Design review of a minibinder against an ESAT-6-like protein from Microbacterium

Target sequence: MGVAVEVDFDQMQTMIDVLLAALSDLHGAGASLSRESQLLLGGWDGEAADAYAGRHASWQTAHGYAADELTSAITSLKRALARYQDAEATILDLVV

Starting binder: SKTIESFIEKLEEIEDDDDLSYDEKEEKLKEVLKELKEFKEEEEKKAEKSGKPESKAYVRRLGALVNIFKPIITLPAARGLIENVRIKFGDALN

All structures and binding effects described here were computed, and none was measured.

1. E5D + E12K. In the binder's first helix, Glu5 lay against target Trp44 and Ala48, and Glu12 formed a salt bridge with target Arg55. The mutant ranked level with the starting design, which remained the current lead. The shorter Asp5 only grazed its neighbours and Lys12 lost the bridge, suggesting that neither original contact was essential.

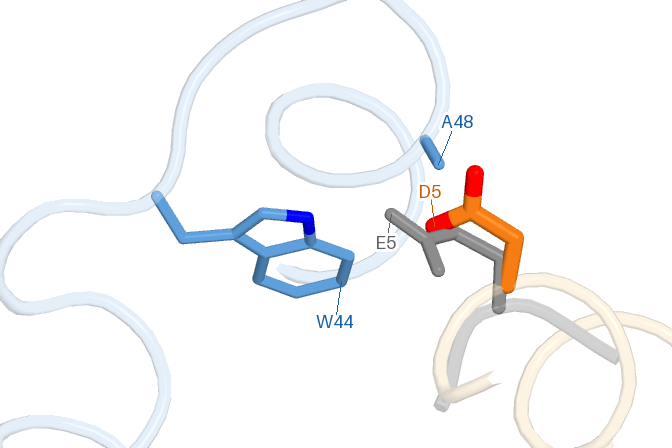
E5D beside target Trp44 and Ala48, with the old side chain gray, the new one orange and target residues blue. Only one of the repeated predictions is pictured each time, with dashes for its possible hydrogen bonds; a bond that most other predictions lack is treated as absent in the text.

2. I82V + V85L. In the binder's third helix, Ile82 touched target Glu69 and Leu70, while Val85 met target Met15, Leu19 and Leu77. Predicted binding was essentially unchanged. Val82 kept the same partners and Leu85 shifted to target Ala73 and Leu77, so this patch seemed to accept differently shaped aliphatic side chains.

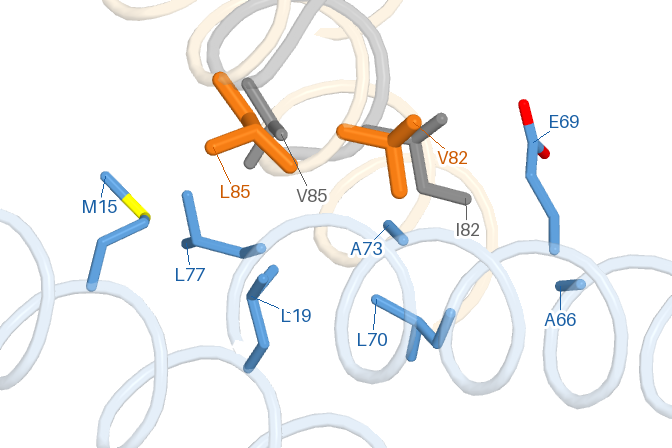
V85L and I82V among target Met15, Leu19, Glu69, Leu70, Ala73 and Leu77.

3. I4T + E12R + A92T + L93I. Binder Ile4 touched target Leu40, and Glu12 paired with target Arg55. Near the binder's C-terminus, Ala92 skimmed target Ser76, Ala80 and Tyr84, and Leu93 rested on target Ser76 and Leu77. The modelled interface neither improved nor deteriorated. Thr4 moved to target Trp44, Arg12 met Arg55 without a bridge, Thr92 reached target Met12 and Tyr84, and Ile93 kept leucine's partners. Small gains and losses may have cancelled.

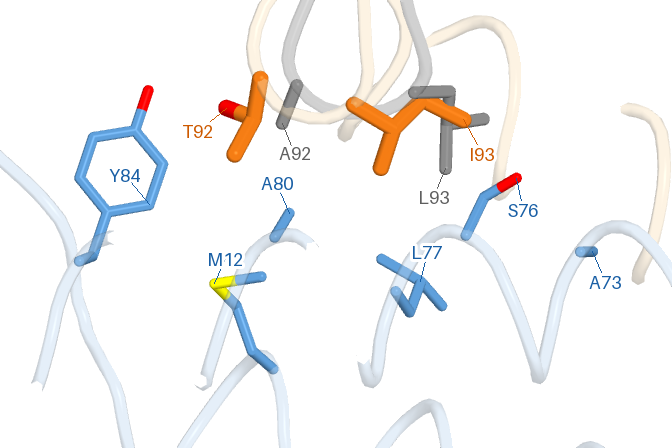
L93I and A92T near target Met12, Ser76, Leu77 and Tyr84.

4. A64H + P71S. Binder Ala64 sat on target Leu39 and Leu40. Binder Pro71 contacted target Ala29 and Leu33, and its backbone hydrogen-bonded to target His63. The mutant was a better predicted binder and became the current lead. His64 added a hydrogen bond to target Glu36, Ser71 added one to the backbone of Ala29, and binder Thr74 bonded to His63. Replacing proline may also have relaxed the third helix, though the edits' shares could not be separated.

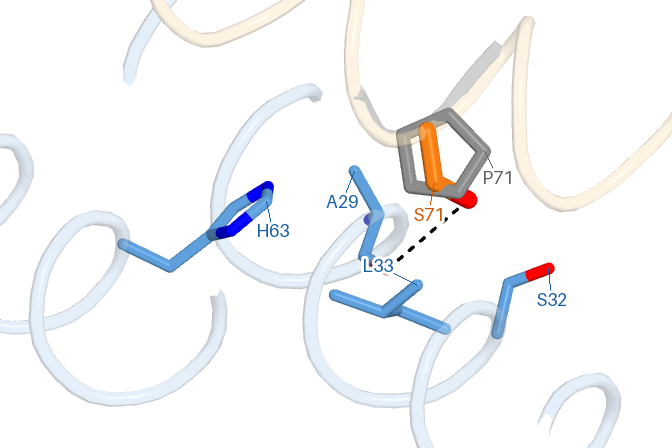
P71S beside target Ala29, Ser32, Leu33 and His63.

5. E12M + L75D. In the current lead, Glu12 leaned on target Arg55, and Leu75 on target Ala62 and His63. These edits brought a predicted loss. Met12 touched target Ala51 and Arg55. Asp75 met target Ala29 and hydrogen-bonded to His63, but binder Ser71 lost its hold on both. Since position 12 had tolerated other changes, the likelier cost was a carboxylate placed in largely nonpolar surroundings.

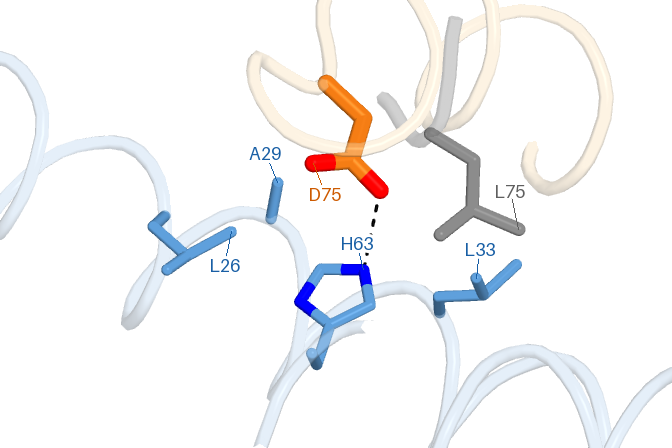
L75D near target Leu26, Ala29, Leu33 and His63, with the old binder laid onto the new pose.

6. L65F + A78L. Binder Leu65 only brushed target Leu40, whereas Ala78 fitted against target Leu26 and Leu70. The mutant ranked worse. Phe65 made little contact and Leu78 found no new partners, while the binder's hydrogen bonds to target His63 and its Val85 contact with target Leu77 disappeared. Extra bulk at position 78 may have wedged the helices apart.

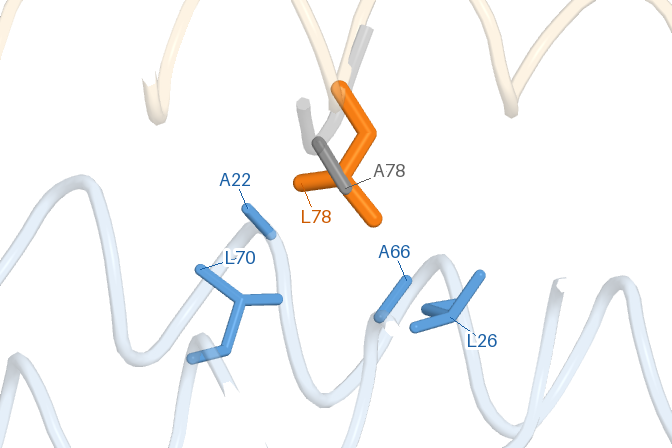
A78L among target Ala22, Leu26, Ala66 and Leu70.

7. N67G + L81Q. Binder Asn67 hydrogen-bonded to target Glu36, and Leu81 touched target Val18. There was no appreciable predicted gain or loss. Gly67 gave up the bond, while Gln81 still lay against Val18. Both positions probably sat at the interface's rim, where a bond to water can replace one to the target.

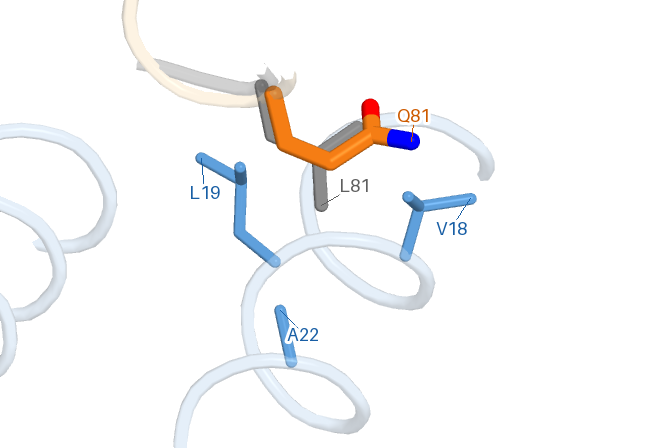
L81Q beside target Val18, Leu19 and Ala22.

8. R61G + I68K + A78K + R79K. Binder Arg61 lay on target Trp44, and Ile68 on target Leu33, Glu36 and Leu40. Binder Ala78 met target Leu26 and Leu70, and Arg79 grazed target Ala62. The modelled interface deteriorated sharply, and the binder shifted position. Lys68 turned to target Ser37, Tyr52 and His56, and Lys78 to target Ala22 and a salt bridge with Asp25. Gly61 and Lys79 contributed little contact. Putting charges into hydrophobic sites probably cost more than the new polar bonds returned.

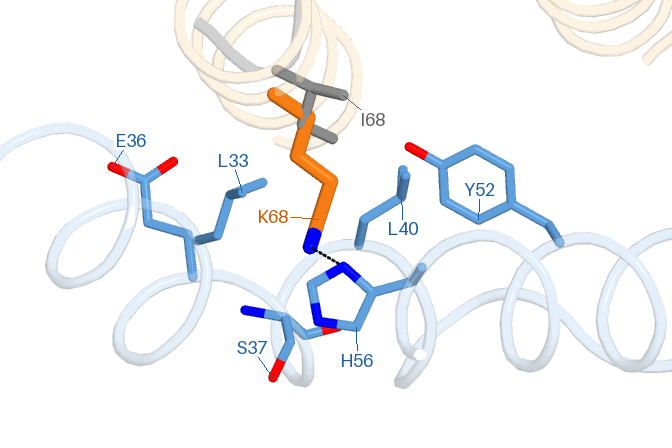
I68K among target Leu33, Glu36, Ser37, Leu40, Tyr52 and His56.

9. E12K + I68T. Binder Glu12 touched target Arg55, and Ile68 spanned target Leu33, Glu36 and Leu40. The pair was predicted to impair binding. Lys12 stayed against Arg55. Thr68 kept Leu33 and hydrogen-bonded to target Tyr52 but no longer reached Glu36 or Leu40, and binder Ile72 lost Leu33. E12K had been tolerated in mutant 1, so reduced hydrophobic packing at position 68 was the likelier cause.

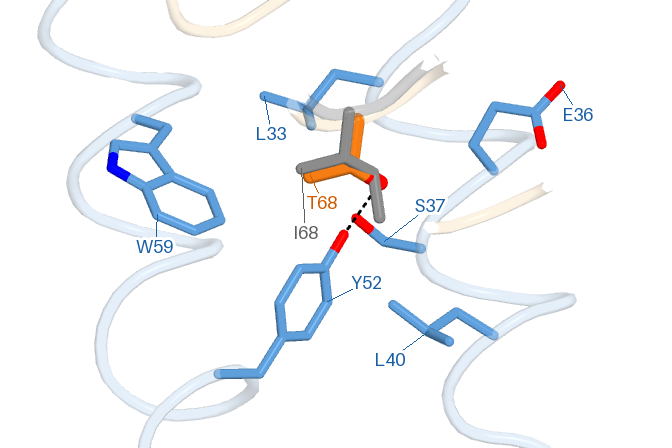
I68T near target Leu33, Glu36, Leu40 and Tyr52.

10. N67K + R79H. Binder Asn67 bonded to target Glu36, while Arg79 hardly reached target Ala62. The mutant ranked alongside the current lead. Lys67 formed a salt bridge with Glu36, and His79 a hydrogen bond with target Glu69. Such pairs, if exposed to water, may do little more than repay the cost of desolvating them.

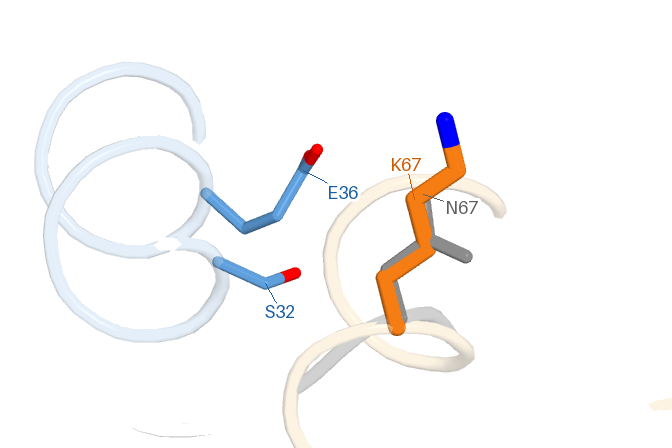
N67K beside target Ser32 and Glu36.

11. N67D + I72D + A77G + F89V. Binder Asn67 bonded to target Glu36, Ile72 covered target Leu33 and Trp59, and Ala77 had no lasting contact. Binder Phe89 nestled among target Met12, Met15 and Leu77. A large predicted loss followed. Asp67 put like charge beside Glu36, Asp72 and Val89 largely withdrew from their hydrophobic patches, and the hydrogen bonds to target His63 vanished. Gly77 touched nothing but may have weakened the helix. Any of these could have contributed.

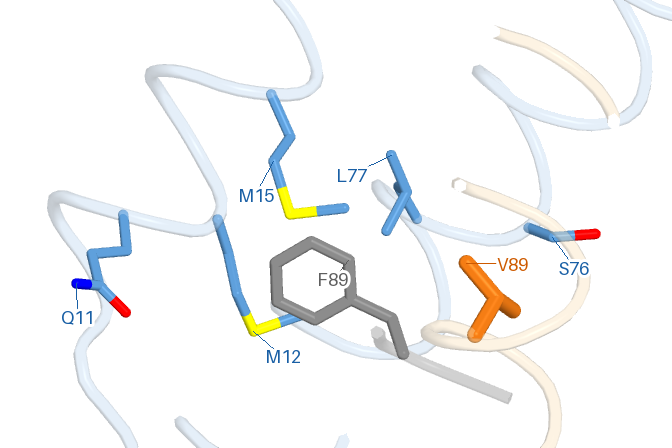
F89V near target Met12, Met15, Ser76 and Leu77.

12. E12D + I82L. Binder Glu12 rested on target Arg55, and Ile82 on target Glu69 and Leu70. Predicted binding held steady. Asp12 formed a salt bridge with Arg55, again suggesting that this pairing counted for little. Leu82 kept isoleucine's partners, as valine had, so the exact branching seemed unimportant.

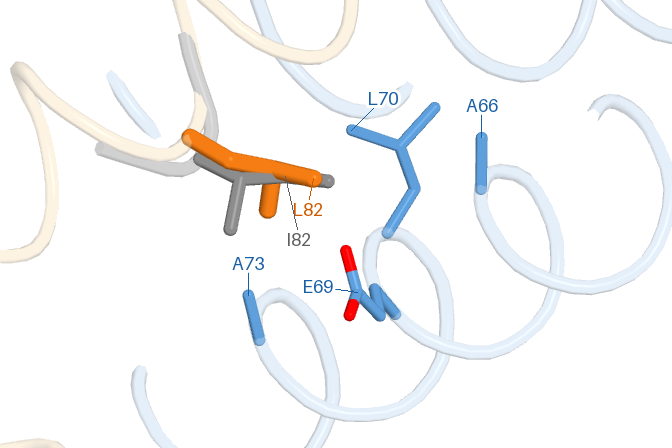
I82L beside target Ala66, Glu69, Leu70 and Ala73.

13. I4A + E15I + S71W + L81Q. Binder Ile4 touched target Leu40, Glu15 hydrogen-bonded to target Trp59, and Leu81 met target Val18. Binder Ser71 lay on target Ala29 and Leu33, with hydrogen bonds to the Ala29 backbone and target His63. This mutant was a poorer predicted binder. Trp71 lay across target Ala29, Ser32 and Leu33 without those bonds, Ile15 lost the Trp59 bond, and Ala4 fell out of contact. Gln81, tolerated earlier, kept Val18, so the cost probably lay among the other edits.

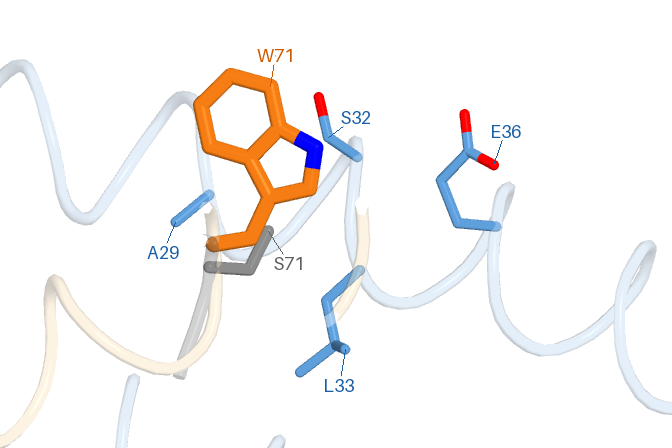
S71W against target Ala29, Ser32, Leu33 and Glu36.

14. E5L + I72V + L75A + V85I. Binder Glu5 touched target Trp44 and Ala48, and Ile72 target Leu33 and Trp59. Binder Leu75 met target Ala62 and His63, and Val85 target Met15 and Leu19 along with Leu77. The ranking hardly moved. Leu5 lay on target Glu47 and Ala48, Val72 kept Trp59, Ala75 kept both partners, and Ile85 kept Leu19. Compared with the aspartate mutants, this suggested that positions 72 and 75 tolerated shrinking better than charge.

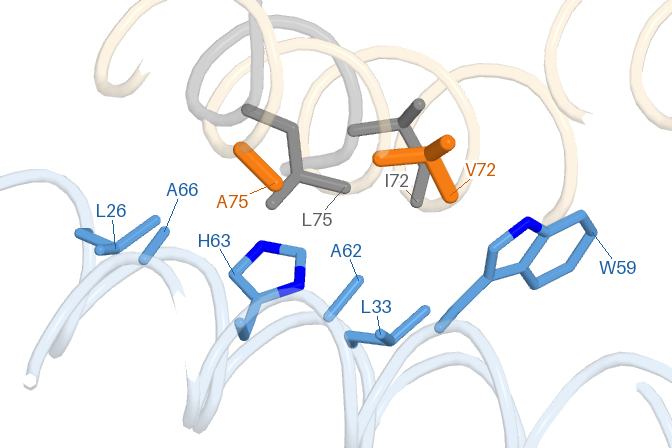
L75A and I72V near target Leu33, Trp59, Ala62 and His63.

15. I4L + T74I. Binder Ile4 contacted target Leu40, while Thr74 touched target Ala29 and hydrogen-bonded to target His63. The modelled interface was about as good as before. Leu4 added target Trp44, and Ile74 spread over target Asp25, Leu26 and Ala29. The added packing may have offset the binder's lost hydrogen bonds to His63 and the Ala29 backbone.

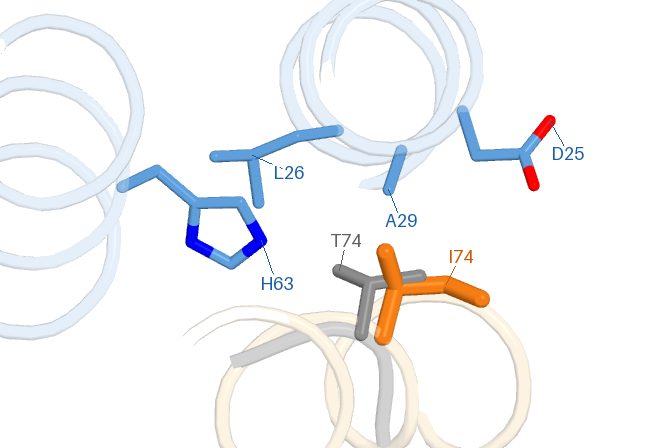
T74I beside target Asp25, Leu26, Ala29 and His63.

16. I8G + L93V. Binder Ile8 sat against target Trp44 and Tyr52, and Leu93 against target Ser76 and Leu77. The result was a predicted loss. Val93 retained its neighbours, but Gly8 made no lasting contact. Uncovering the aromatic pair while placing a flexible glycine in the first helix was the likelier cause.

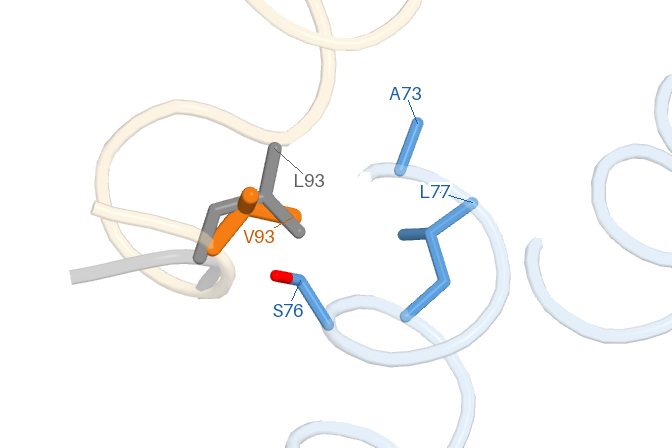
L93V near target Ala73, Ser76 and Leu77.

17. E12A + P76V + R79Q + F89Y. Binder Glu12 touched target Arg55, Pro76 had no stable contact, Arg79 skimmed target Ala62, and Phe89 sat among target Met12, Met15 and Leu77. The combination was predicted to improve binding and became the current lead. Ala12 and Tyr89 kept the same partners, while Val76 and Gln79 made little or no contact. Nearby, binder Thr74 gained target Asp25, Leu75 gained target Leu26, and Ile82 gained target Ala66, although the hydrogen bonds to target His63 were lost. Removing the proline may have reseated the helix, but no edit was isolated.

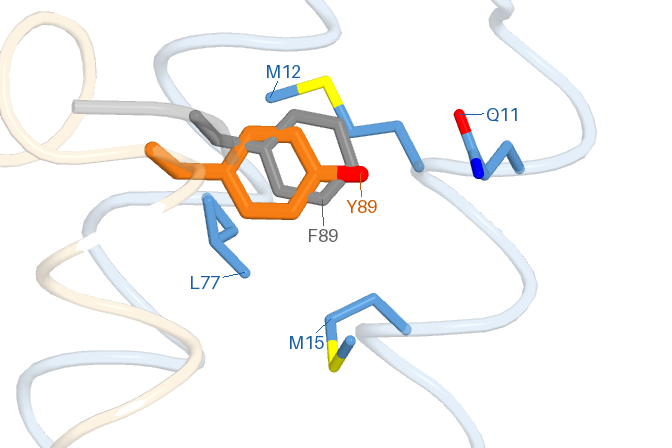
F89Y among target Gln11, Met12, Met15 and Leu77.

18. L11M + I68Y + T74L + L93F. Binder Leu11 touched target Trp59, which Ile68 now also reached along with target Leu33, Glu36 and Leu40. Binder Thr74 met target Asp25 and Ala29, and Leu93 target Ala73 and Leu77. The mutant ranked far worse. Met11 lost Trp59, and binder Ser71 lost its bond to Ala29. Yet Leu74 kept its partners, Phe93 added target Ser76, and Tyr68 added target Ser37, Tyr52 and a hydrogen bond to His56. Crowding was possible, but the contacts did not explain so large a drop.

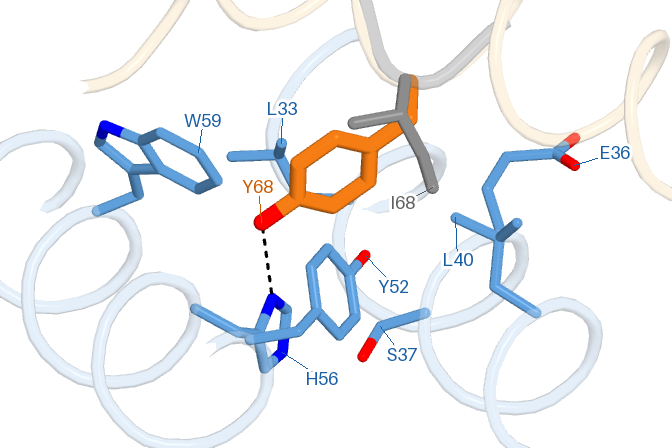
I68Y among target Leu33, Glu36, Leu40, Tyr52, His56 and Trp59.

19. A12E + H64A + R86K + Y89F. Binder Ala12 touched target Arg55, His64 bonded to target Glu36 and lay on Leu39, and Arg86 paired with target Glu69. Binder Tyr89 met target Met12, Met15 and Leu77. Predicted binding stayed level. Glu12 formed a bridge with Arg55, Ala64 touched Glu36 without a bond, and Lys86 and Phe89 preserved their predecessors' contacts. With positions 12, 64 and 89 reverted at no evident cost, the earlier gains more plausibly came from P71S and from P76V or R79Q.

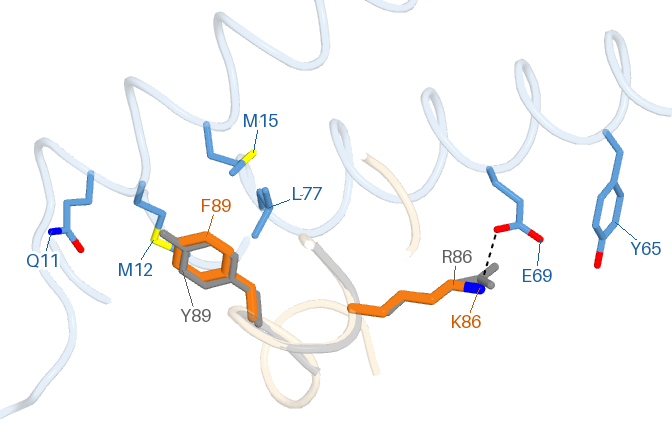
Y89F and R86K near target Met12, Met15, Glu69 and Leu77.

The best design was mutant 17, carrying A64H + P71S and E12A + P76V + R79Q + F89Y. It ranked far better than the starting binder, and its interface was predicted with confidence.

Final binder: SKTIESFIEKLAEIEDDDDLSYDEKEEKLKEVLKELKEFKEEEEKKAEKSGKPESKAYVRRLGHLVNIFKSIITLVAAQGLIENVRIKYGDALN

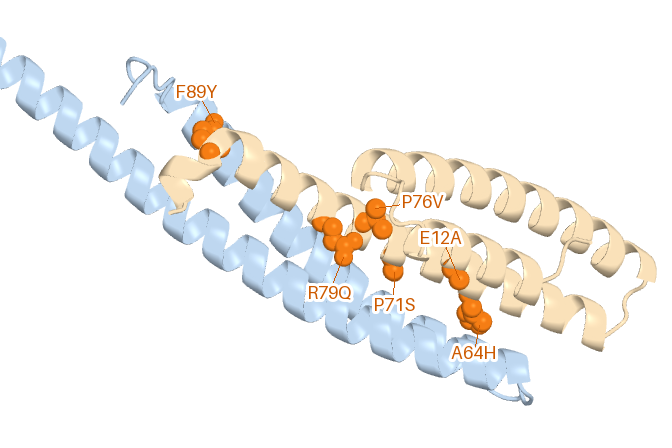
The final complex, with the target pale blue, the binder pale orange and side chains that differ from the start as orange spheres.

The predictions favored a long, mostly nonpolar face on the binder's third helix, although every inference came from combined edits. Binder position 68 did best with isoleucine against target Leu33, Leu40 and Trp59; mutants with lysine, threonine or tyrosine there all ranked worse. Small side chains suited binder positions 71 and 78: serine by the target's Ala29 backbone and alanine against its Leu26. Positions 72, 75, 82 and 85 accepted various aliphatic residues, and position 89 favored an aromatic ring against target Met12, Met15 and Leu77. On the first helix, the predictions favored keeping Ile8 on target Trp44 and Tyr52, and Leu11 and Glu15 on target Trp59.

Polar pairing of binder positions 12, 64 and 67 with target Arg55 or Glu36 appeared optional. The predictions argued against charge at binder positions 68, 72, 75 and 78, bulk at 71 and 78, and trimming away the side chains at 8 and 89. Both predicted gains came with the removal of a proline from the third helix.